Side-chain changes in a nanobody against a Cx9C domain protein

The target is the IMS import disulfide relay-system CHCH-CHCH-like Cx9C domain-containing protein from Tremellomycetes.

Target sequence: MDLSYNVVAANCATQMAKYQECVLKNQAGDWNQICRPEGRALAACADAAVPHLAELKASCAEQIATYRQCLEKHSSQPDEVISKNCGGLMKTLWECTEKTVADIEKREAGEKKLI

Starting nanobody, numbered sequentially along the chain: EVQLVESGGGLVQAGGSLRLSCAASGFTVFYDHMDWYRQAPGKQRVVVASIIIGDKTSYSNSVKGRFTISRDNAKNTVYLQMNSLKPEDTAVYYCAAVVPDLALGRGYQYWGQGTQVTVSS

The predicted pose of the binder on its target:
């Protein structure tokens, strides 16, 4: 999802660096579990910095939850099994985020003309 | 949809050089954390070079001083310059990206299909 790389990079560089350094240090281990605090700190910064990110999360909440539940159910399995069982849910989530981004962009284009 | 496509592999004599490229395609995401892995025949896939935000790099001991990871953000492309190649560097080289999930506070790892590098004596 290409939702604001520049905004996150500009406003959350410290949190991004801490996350990426944690992942780099732990690449051979369970970095997703080990680096969860850093990942949550980055997500919190992005929520504050990225316009409409909370709206995106709210608009696609069911798709996010369903996909997360699938990943958790299959978390001990090989990536190929996860992809086979959860890939359709990831596609549904992707489609929701694309639609929501398009709707936000249309609304903002209209707002700029009024301002 | 994140897609990573490696290129630049081939056959080269020992002491030679190759430059691998990894192009990220699809929508633009956080390509700040990119890795090169390699997998020699019969061996596990292992990381050889990494680049993260601020162009901070990391290398395995076996390639330090010989390999250089770099990137061109305008092209969404990461490179691996491989110099002073040895037969031991023969492997399939894979590009990988670690992309944070801004909703869950976890990350996802994406892989390219790999490019073969063969170093002959």
């Amino acid at each position: 999802m290409d939702l604001s790389y520049n905004v996150v990079a500009a406003n959350c560089a410290t949190q991004m660096a801490k996350y990426q350094e944690c992942v780099l240090k732990n690449q051979a281990g369970d970095w997703n579990q080990i680096c969860r605090p850093e990942g949550r700190a980055l997500a919190a910064c992005a929520d504050a910095a990225v316009p409409h990110l909370a709206e995106l999360k709210a608009s696609c909440a069911e798709q996010i939850a369903t996909y997360r539940q699938c990943l958790e159910k299959h978390s001990s399995q090989p990536d190929e099994v996860i992809s086979k069982n959860c890939g359709g849910l990831m596609k549904t989530l992707w489609e929701c985020t694309e639609k929501t981004v398009a709707d936000i962009e249309k609304r903002e284009a209209g707002e700029k003309k009024l301002i | 949809e994140v897609q990573l496509v490696e290129s630049g592999g081939g056959l080269v004599q020992a002491g030679g050089s190759l430059r691998l490229s990894c192009a990220a395609s699809g929508f633009t995401v956080f390509y700040d954390h990119m890795d090169w892995y390699r997998q020699a025949p019969g061996k596990q896939r292992v990381v050889v070079a990494s680049i993260i935000i601020g162009d901070k790099t990391s290398y395995s001991n076996s390639v330090k001083g010989r390999f250089t990871i770099s990137r061109d953000n305008a092209k969404n492309t990461v490179y691996l310059q491989m110099n002073s190649l040895k037969p031991e560097d023969t492997a399939v080289y894979y590009c990988a990206a670690v992309v944070p999930d801004l909703a869950l506070g976890r990350g996802y790892q994406y892989w390219g299909q790999g490019t073969q590098v063969t170093v002959s004596s």

Every structure and binding effect described here is inferred by computation, and none has been measured.

1. Problem: What does D32N, which replaces an acid with its neutral amide in the binder's CDR1, do to binding? Solution: The mutant is predicted to bind more tightly than the starting design. D32 lies against the target's Y5 and hydrogen-bonds to it, whereas N32 only grazes target residues Y5 and Q20. A lost bond does not explain a gain, though removing a charge near the interface may help. This mutant becomes the reference, the design on which further changes are made and judged.

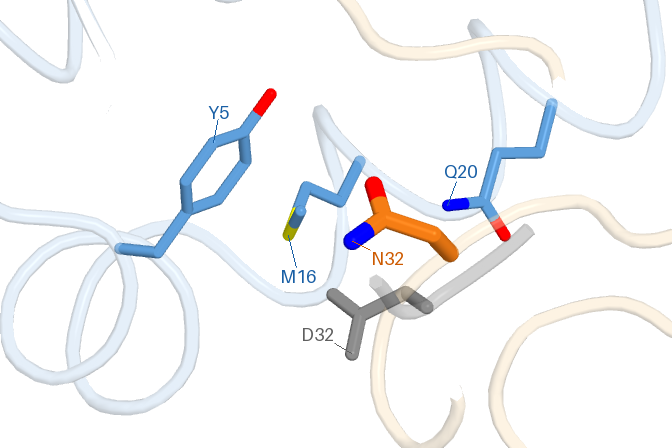
D32N beside target residues Y5, M16 and Q20, with the old side chain in gray, the new one in orange and the target's residues in blue. Each close-up shows one of several predicted models, with close polar atoms joined by dashes; the discussion ignores those that don't recur across predictions.

2. Problem: How does CDR3 respond to G107V, which gives a glycine position a branched side chain? Solution: G107V is predicted to weaken binding. The glycine backbone hydrogen-bonds to the target's Y19 and N32, and valine trades those bonds for contact with Y19 and W31. The binder's P100 also leaves target Y19 and L42, and its L102 leaves A46, suggesting that the added bulk shifts the loop. The reference keeps G107.

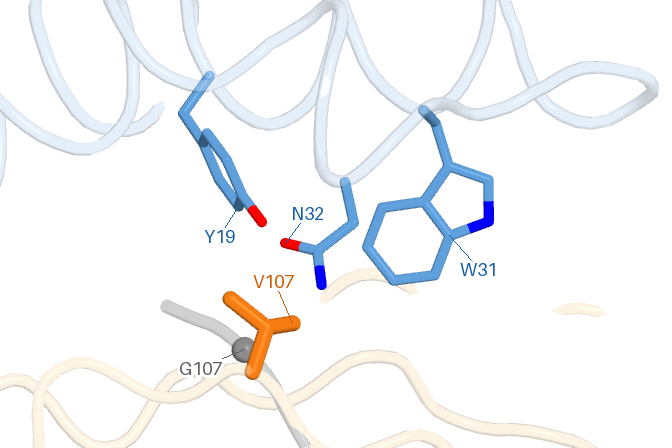
G107V with the target's Y19, W31 and N32.

3. Problem: What if two small CDR3 residues grow together, as in A103V/G107M? Solution: Predicted binding is about the same. M107 gives up the backbone bonds to target Y19 and N32 and rests against Y19 and W31, while the binder's P100 again loses Y19 and L42. Residue 103 moves from the target's K57 to the nonpolar I64, and binder L104 gains a backbone hydrogen bond to target R68. Gains may offset losses, but the two changes cannot be separated. Neither is kept.

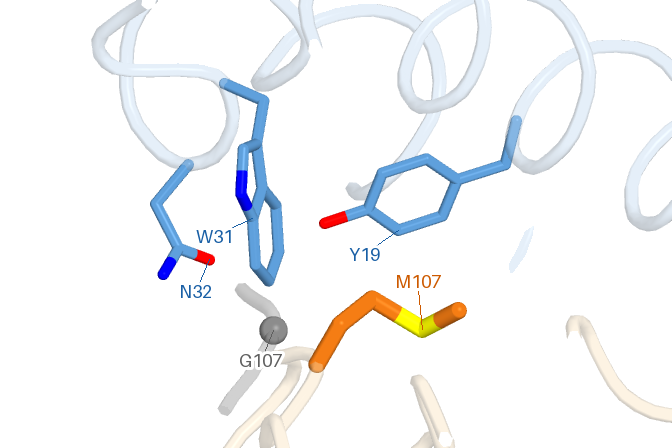
G107M with the target's Y19, W31 and N32.

4. Problem: Does a larger ring late in CDR3, Y110W, make a difference? Solution: The mutant is predicted to bind about as tightly as the reference. Y110 has no lasting partner, while tryptophan reaches the target's M90. Elsewhere, binder L102 exchanges target V8 for Y5, and binder L104 meets target R68. A new contact need not bring a net gain, and Y110 stays.

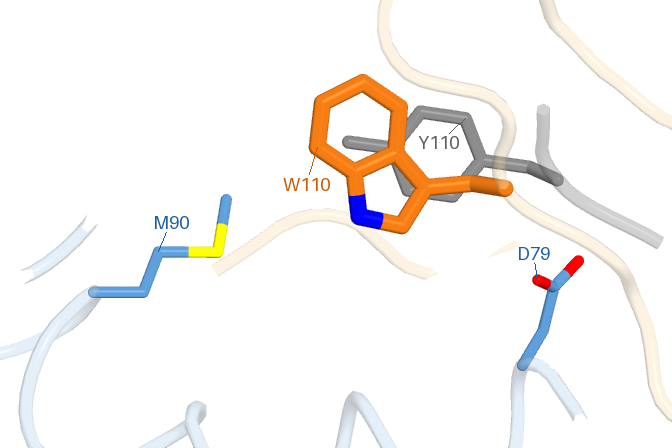
Y110W with the target's D79 and M90.

5. Problem: What follows from H33Y/P100D, a larger ring in CDR1 and an acid in CDR3? Solution: The pair is predicted to weaken binding greatly. In the reference, H33 fits against target Q20, V23, L24 and Q27, hydrogen-bonding to the last, and P100 sits among target Y5, Y19 and L42. The mutant cannot be placed reliably, so its contacts are unknown. A carboxylate among nonpolar groups could be costly, and tyrosine could crowd its site, but neither is tested alone. Both are dropped.

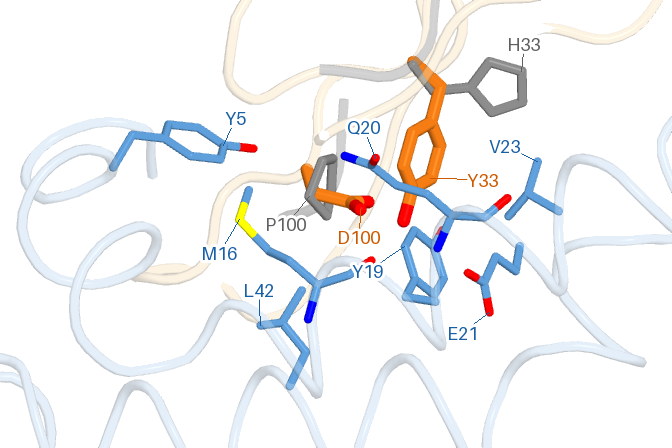
H33Y/P100D laid onto the reference pose, with target residues Y5, M16, Y19, Q20, E21, V23 and L42.

6. Problem: What happens when Y108S takes an aromatic ring out of CDR3? Solution: The prediction is essentially unchanged binding. Y108 leans on the target's Y67 and L71, and serine holds neither. Meanwhile target R68 gains a backbone hydrogen bond from binder A103 and a contact from L104. Either the ring contributes little or the loop makes up for its absence. The reference stands.

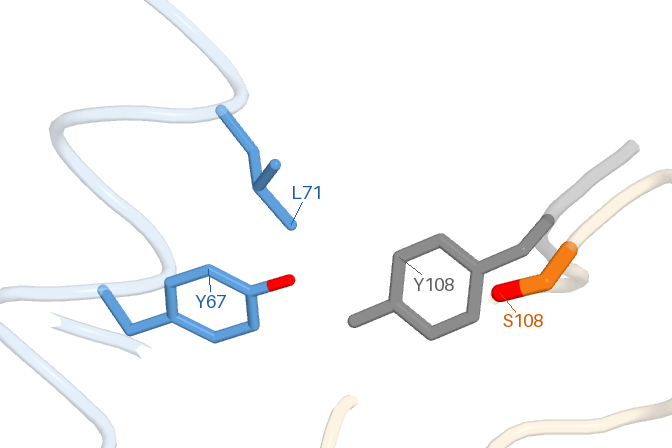
Y108S with the target's Y67 and L71.

7. Problem: How does P100F, an aromatic residue in place of the CDR3 proline, fare? Solution: P100F is predicted to strengthen binding. Phenylalanine keeps the backbone hydrogen bond to target Y5 and the contacts with Y19 and L42, and extends to G39 and A43. These small helix residues plausibly leave a hollow that a flat, nonpolar ring can fill. Binder L104 also gains target L93, although L102 loses L42 and Y108 loses Y67. F100 joins the reference.

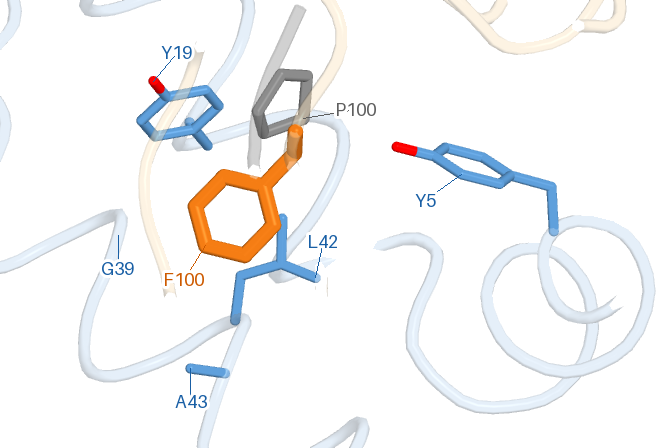
P100F with the target's Y5, Y19, G39, L42 and A43.

8. Problem: What comes of lengthening a nonpolar CDR3 side chain with A103L? Solution: This mutant is predicted to bind more tightly. In the current reference, A103 touches only the target's M1. Leucine reaches L56, I64 and L93, a hydrophobic cluster on the target's helices, while its neighbor L104 lets go of L93. Shielding that cluster from water is the likely benefit. The shorter valine in mutant 3 reaches only I64, albeit in a different background. L103 is carried forward.

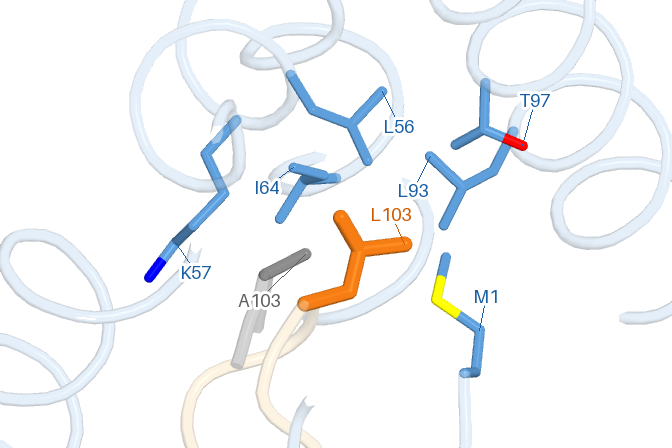
A103L with the target's M1, L56, K57, I64, L93 and T97.

9. Problem: Suppose CDR3 takes a longer aliphatic residue and a proline, V98L/G107P. What then? Solution: The mutant is predicted to bind more weakly. L98 meets the same target residues as valine, V23 and W31. P107 touches target W31 and N32 but lacks glycine's backbone bonds to Y19 and N32. Proline has no amide hydrogen to donate and restricts the backbone, making it the likelier cause, though L98 may contribute. Neither change is adopted.

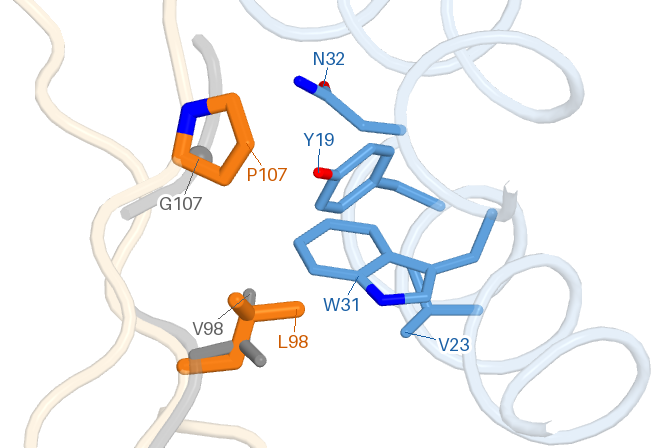
V98L/G107P with the target's Y19, V23, W31 and N32.

10. Problem: S58D/Y108F adds an acid to CDR2 and removes a hydroxyl from CDR3. What is the net effect? Solution: Together the changes are predicted to strengthen binding. Residue 58 still lies against target L24, and residue 108 against target L71, while the binder's S50 loses a hydrogen bond to target Q27. These contacts do not account for the gain, and neither change can be credited alone. Both enter the reference.

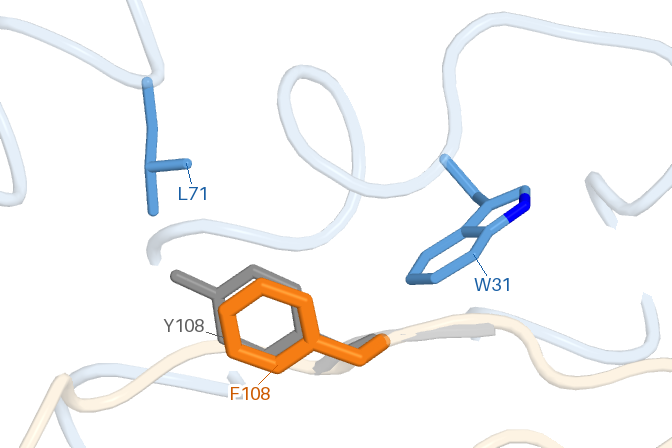
Y108F with the target's W31 and L71.

11. Problem: Where does K56Y, exchanging a positive charge in CDR2 for a ring, leave the design? Solution: Binding is predicted to stay about level. K56 forms a salt bridge with the target's E21, whereas tyrosine settles against target L24. The two interactions may be of similar worth, since competition from water often makes a salt bridge modest. The reference retains K56.

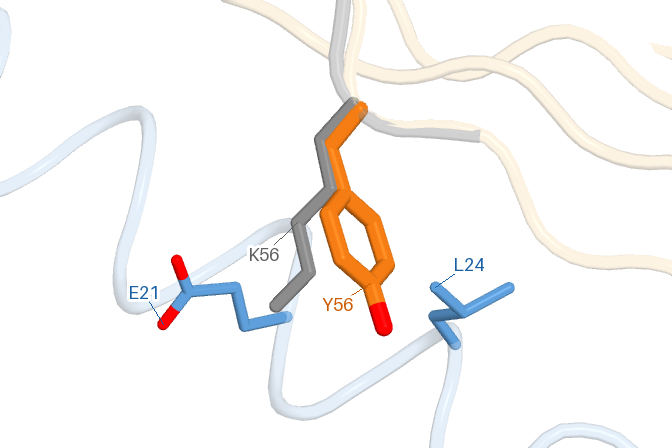
K56Y with the target's E21 and L24.

12. Problem: What do an amide and a larger ring at adjacent CDR3 positions, G107N/F108W, bring about? Solution: The mutant is predicted to bind far more weakly. Yet N107 still hydrogen-bonds to target Y19 and N32, and W108 still meets target L71. Binder V98 loses target V23, while binder Y31 and Q109 gain contacts. Little here explains so large a drop. Strain from replacing glycine or from fitting two larger neighbors is possible. The reference is unchanged.

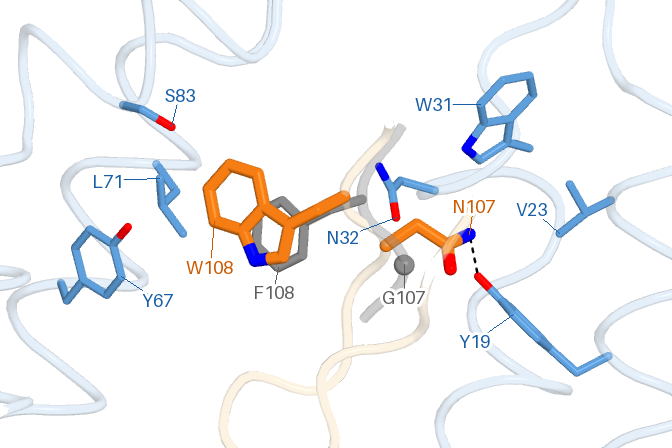
G107N/F108W with the target's Y19, V23, W31, N32, Y67, L71 and S83.

13. Problem: How does the smaller side chain of H33T in CDR1 compare? Solution: H33T is predicted to have little effect on binding. Histidine spans target Q20, V23, L24 and Q27 and hydrogen-bonds to Q27, while threonine merely brushes Q20. The binder's framework residue V47 picks up a contact with Q27, which may partly compensate. A residue with many neighbors can thus be replaceable. With no gain, H33 remains.

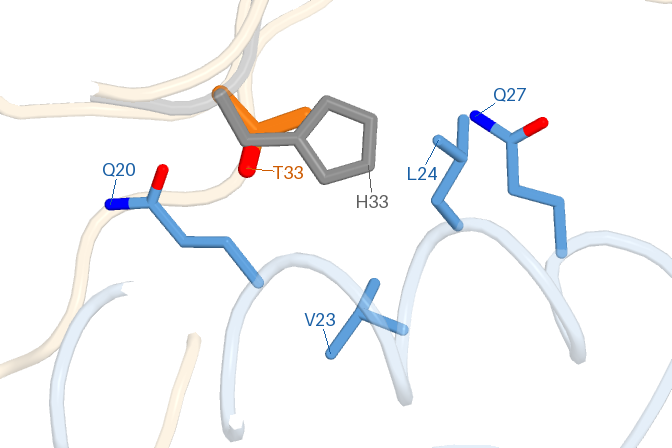
H33T with the target's Q20, V23, L24 and Q27.

14. Problem: What does the broad ring of I53W do in CDR2? Solution: Predicted affinity hardly moves. Both residues cover the target's M16 and A17 and make a backbone hydrogen bond to Q20. Tryptophan adds target A9 but no longer nestles against Q20, which looks like an even exchange. I53 is kept.

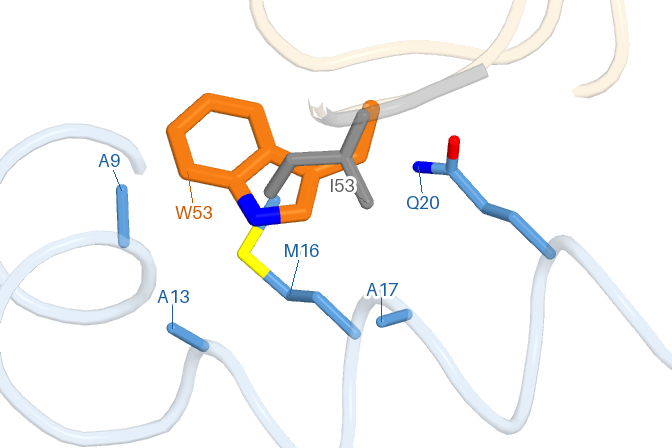
I53W with the target's A9, A13, M16, A17 and Q20.

15. Problem: What results from placing an acid and a branched residue in CDR3 with F100D/G105I? Solution: These changes are predicted to weaken binding sharply. In the reference, F100 lies among target Y19, G39, L42 and A43, and G105 just skims A43. No dependable bound arrangement emerges for the mutant. Both mutants containing D100 behave this way, which suggests that this nonpolar site disfavors an acid, although each carries another change. Here isoleucine could also distort the loop. The reference stays as it is.

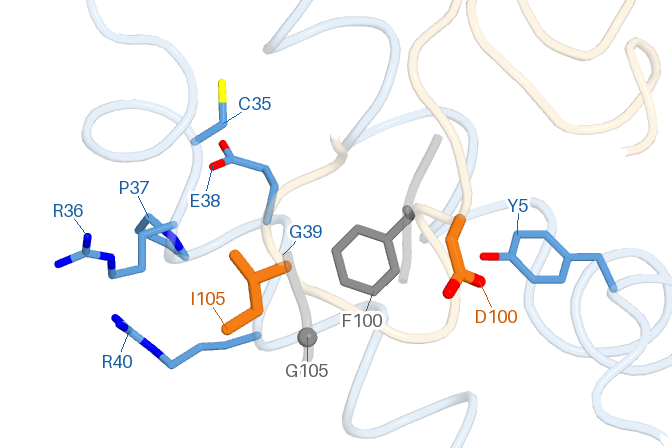
F100D/G105I laid onto the reference pose, with target residues Y5, C35, R36, P37, E38, G39 and R40.

16. Problem: Does moving a branch point in CDR3, as L104I does, matter? Solution: The mutant is predicted to bind much as the reference does. L104 rests on the target's Y67. Isoleucine keeps that contact and adds target R68, which also hydrogen-bonds to the binder's backbone at 104 and 105. Such bonds may simply replace ones that a flexible arginine makes with water. The change is not taken up.

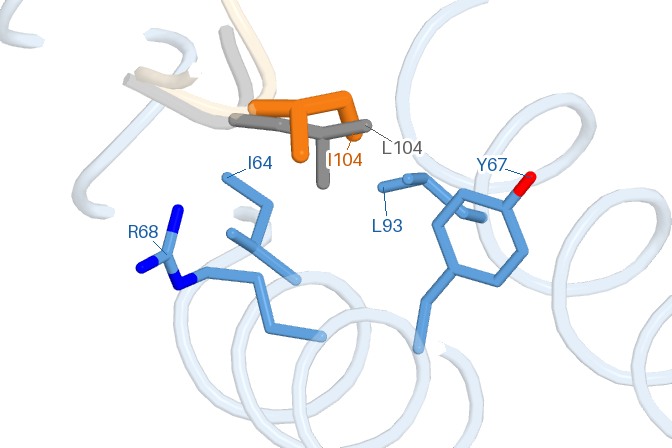
L104I with the target's I64, Y67, R68 and L93.

17. Problem: What is the effect of trimming a CDR1 tyrosine to a methyl group with Y31A? Solution: No clear shift in binding is predicted. Y31 touches target N6 and A9 and hydrogen-bonds to N6. Alanine loses these interactions but preserves the backbone bond to target Q20. It also meets target Y5, as binder T28 and N32 now do, while F100 loses its bond to Y5. This resettling may balance the missing ring. Y31 stays in the reference.

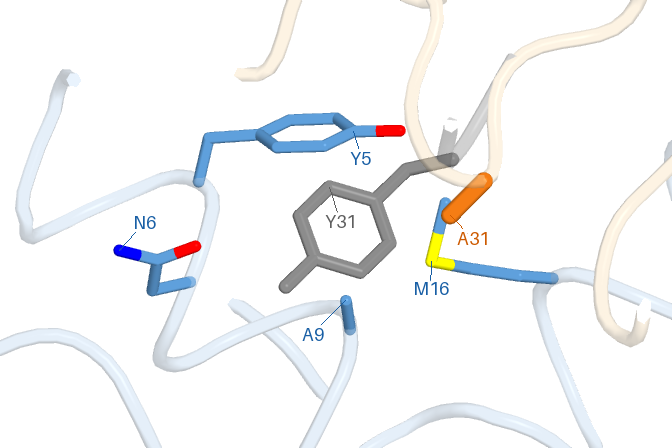
Y31A with the target's Y5, N6, A9 and M16.

18. Problem: How does an alanine in CDR2, I52A, affect the design? Solution: I52A is predicted to weaken binding. Isoleucine lies across the target's Q20 and E21, whereas alanine scarcely reaches Q20, and binder H33 loses its contact with Q20 too. Glutamine and glutamate have nonpolar stems, and covering them is probably what isoleucine supplies. A restored hydrogen bond from binder S50 to target Q27 appears insufficient to compensate. I52 is retained.

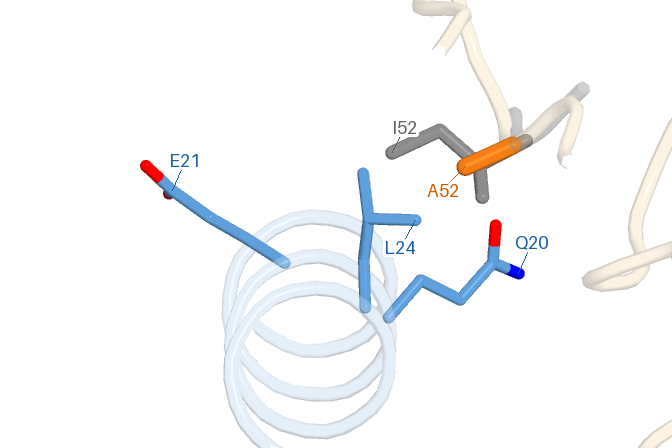
I52A with the target's Q20, E21 and L24.

The best design overall is mutant 10, which carries D32N/S58D/P100F/A103L/Y108F. It is predicted to bind far more tightly than the starting nanobody, and its interface is modelled with confidence.

Final sequence: EVQLVESGGGLVQAGGSLRLSCAASGFTVFYNHMDWYRQAPGKQRVVVASIIIGDKTDYSNSVKGRFTISRDNAKNTVYLQMNSLKPEDTAVYYCAAVVFDLLLGRGFQYWGQGTQVTVSS

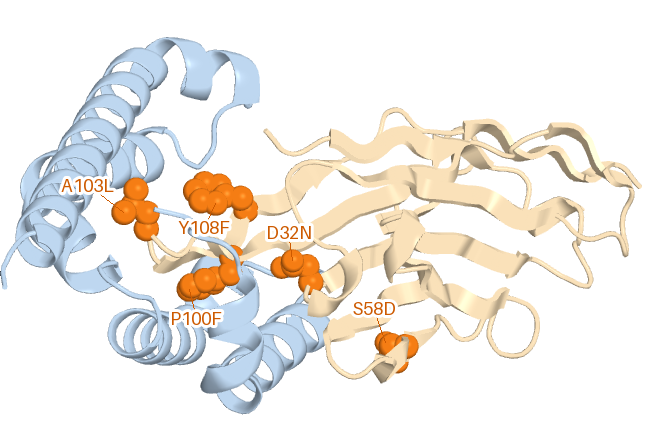
The whole final complex, with the target in pale blue, the binder in pale orange and the side chains that differ from the start as orange spheres.

What, then, does this target want from a binder? The predictions favor a CDR3 that fills its nonpolar patches: phenylalanine at 100 against target Y19, G39, L42 and A43, and leucine at 103 against target L56, I64 and L93. They also favor glycine at 107, whose backbone bonds to target Y19 and N32. Outside CDR3, they prefer isoleucine to alanine at 52, over the stems of target Q20 and E21, and neutral asparagine to aspartate at 32. The binder's D58 and F108 are favored as a pair, for reasons the contacts leave open.

Binder positions 31, 33, 53, 56, 104, 108 and 110 each accept a single substitution with little predicted effect, so extra contacts alone are a poor guide. The predictions argue against cutting back residue 52 and, on the evidence of paired changes, against an acid at 100. They also discourage replacing G107: every mutant that does so is predicted to bind more weakly, apart from A103V/G107M, which only draws level.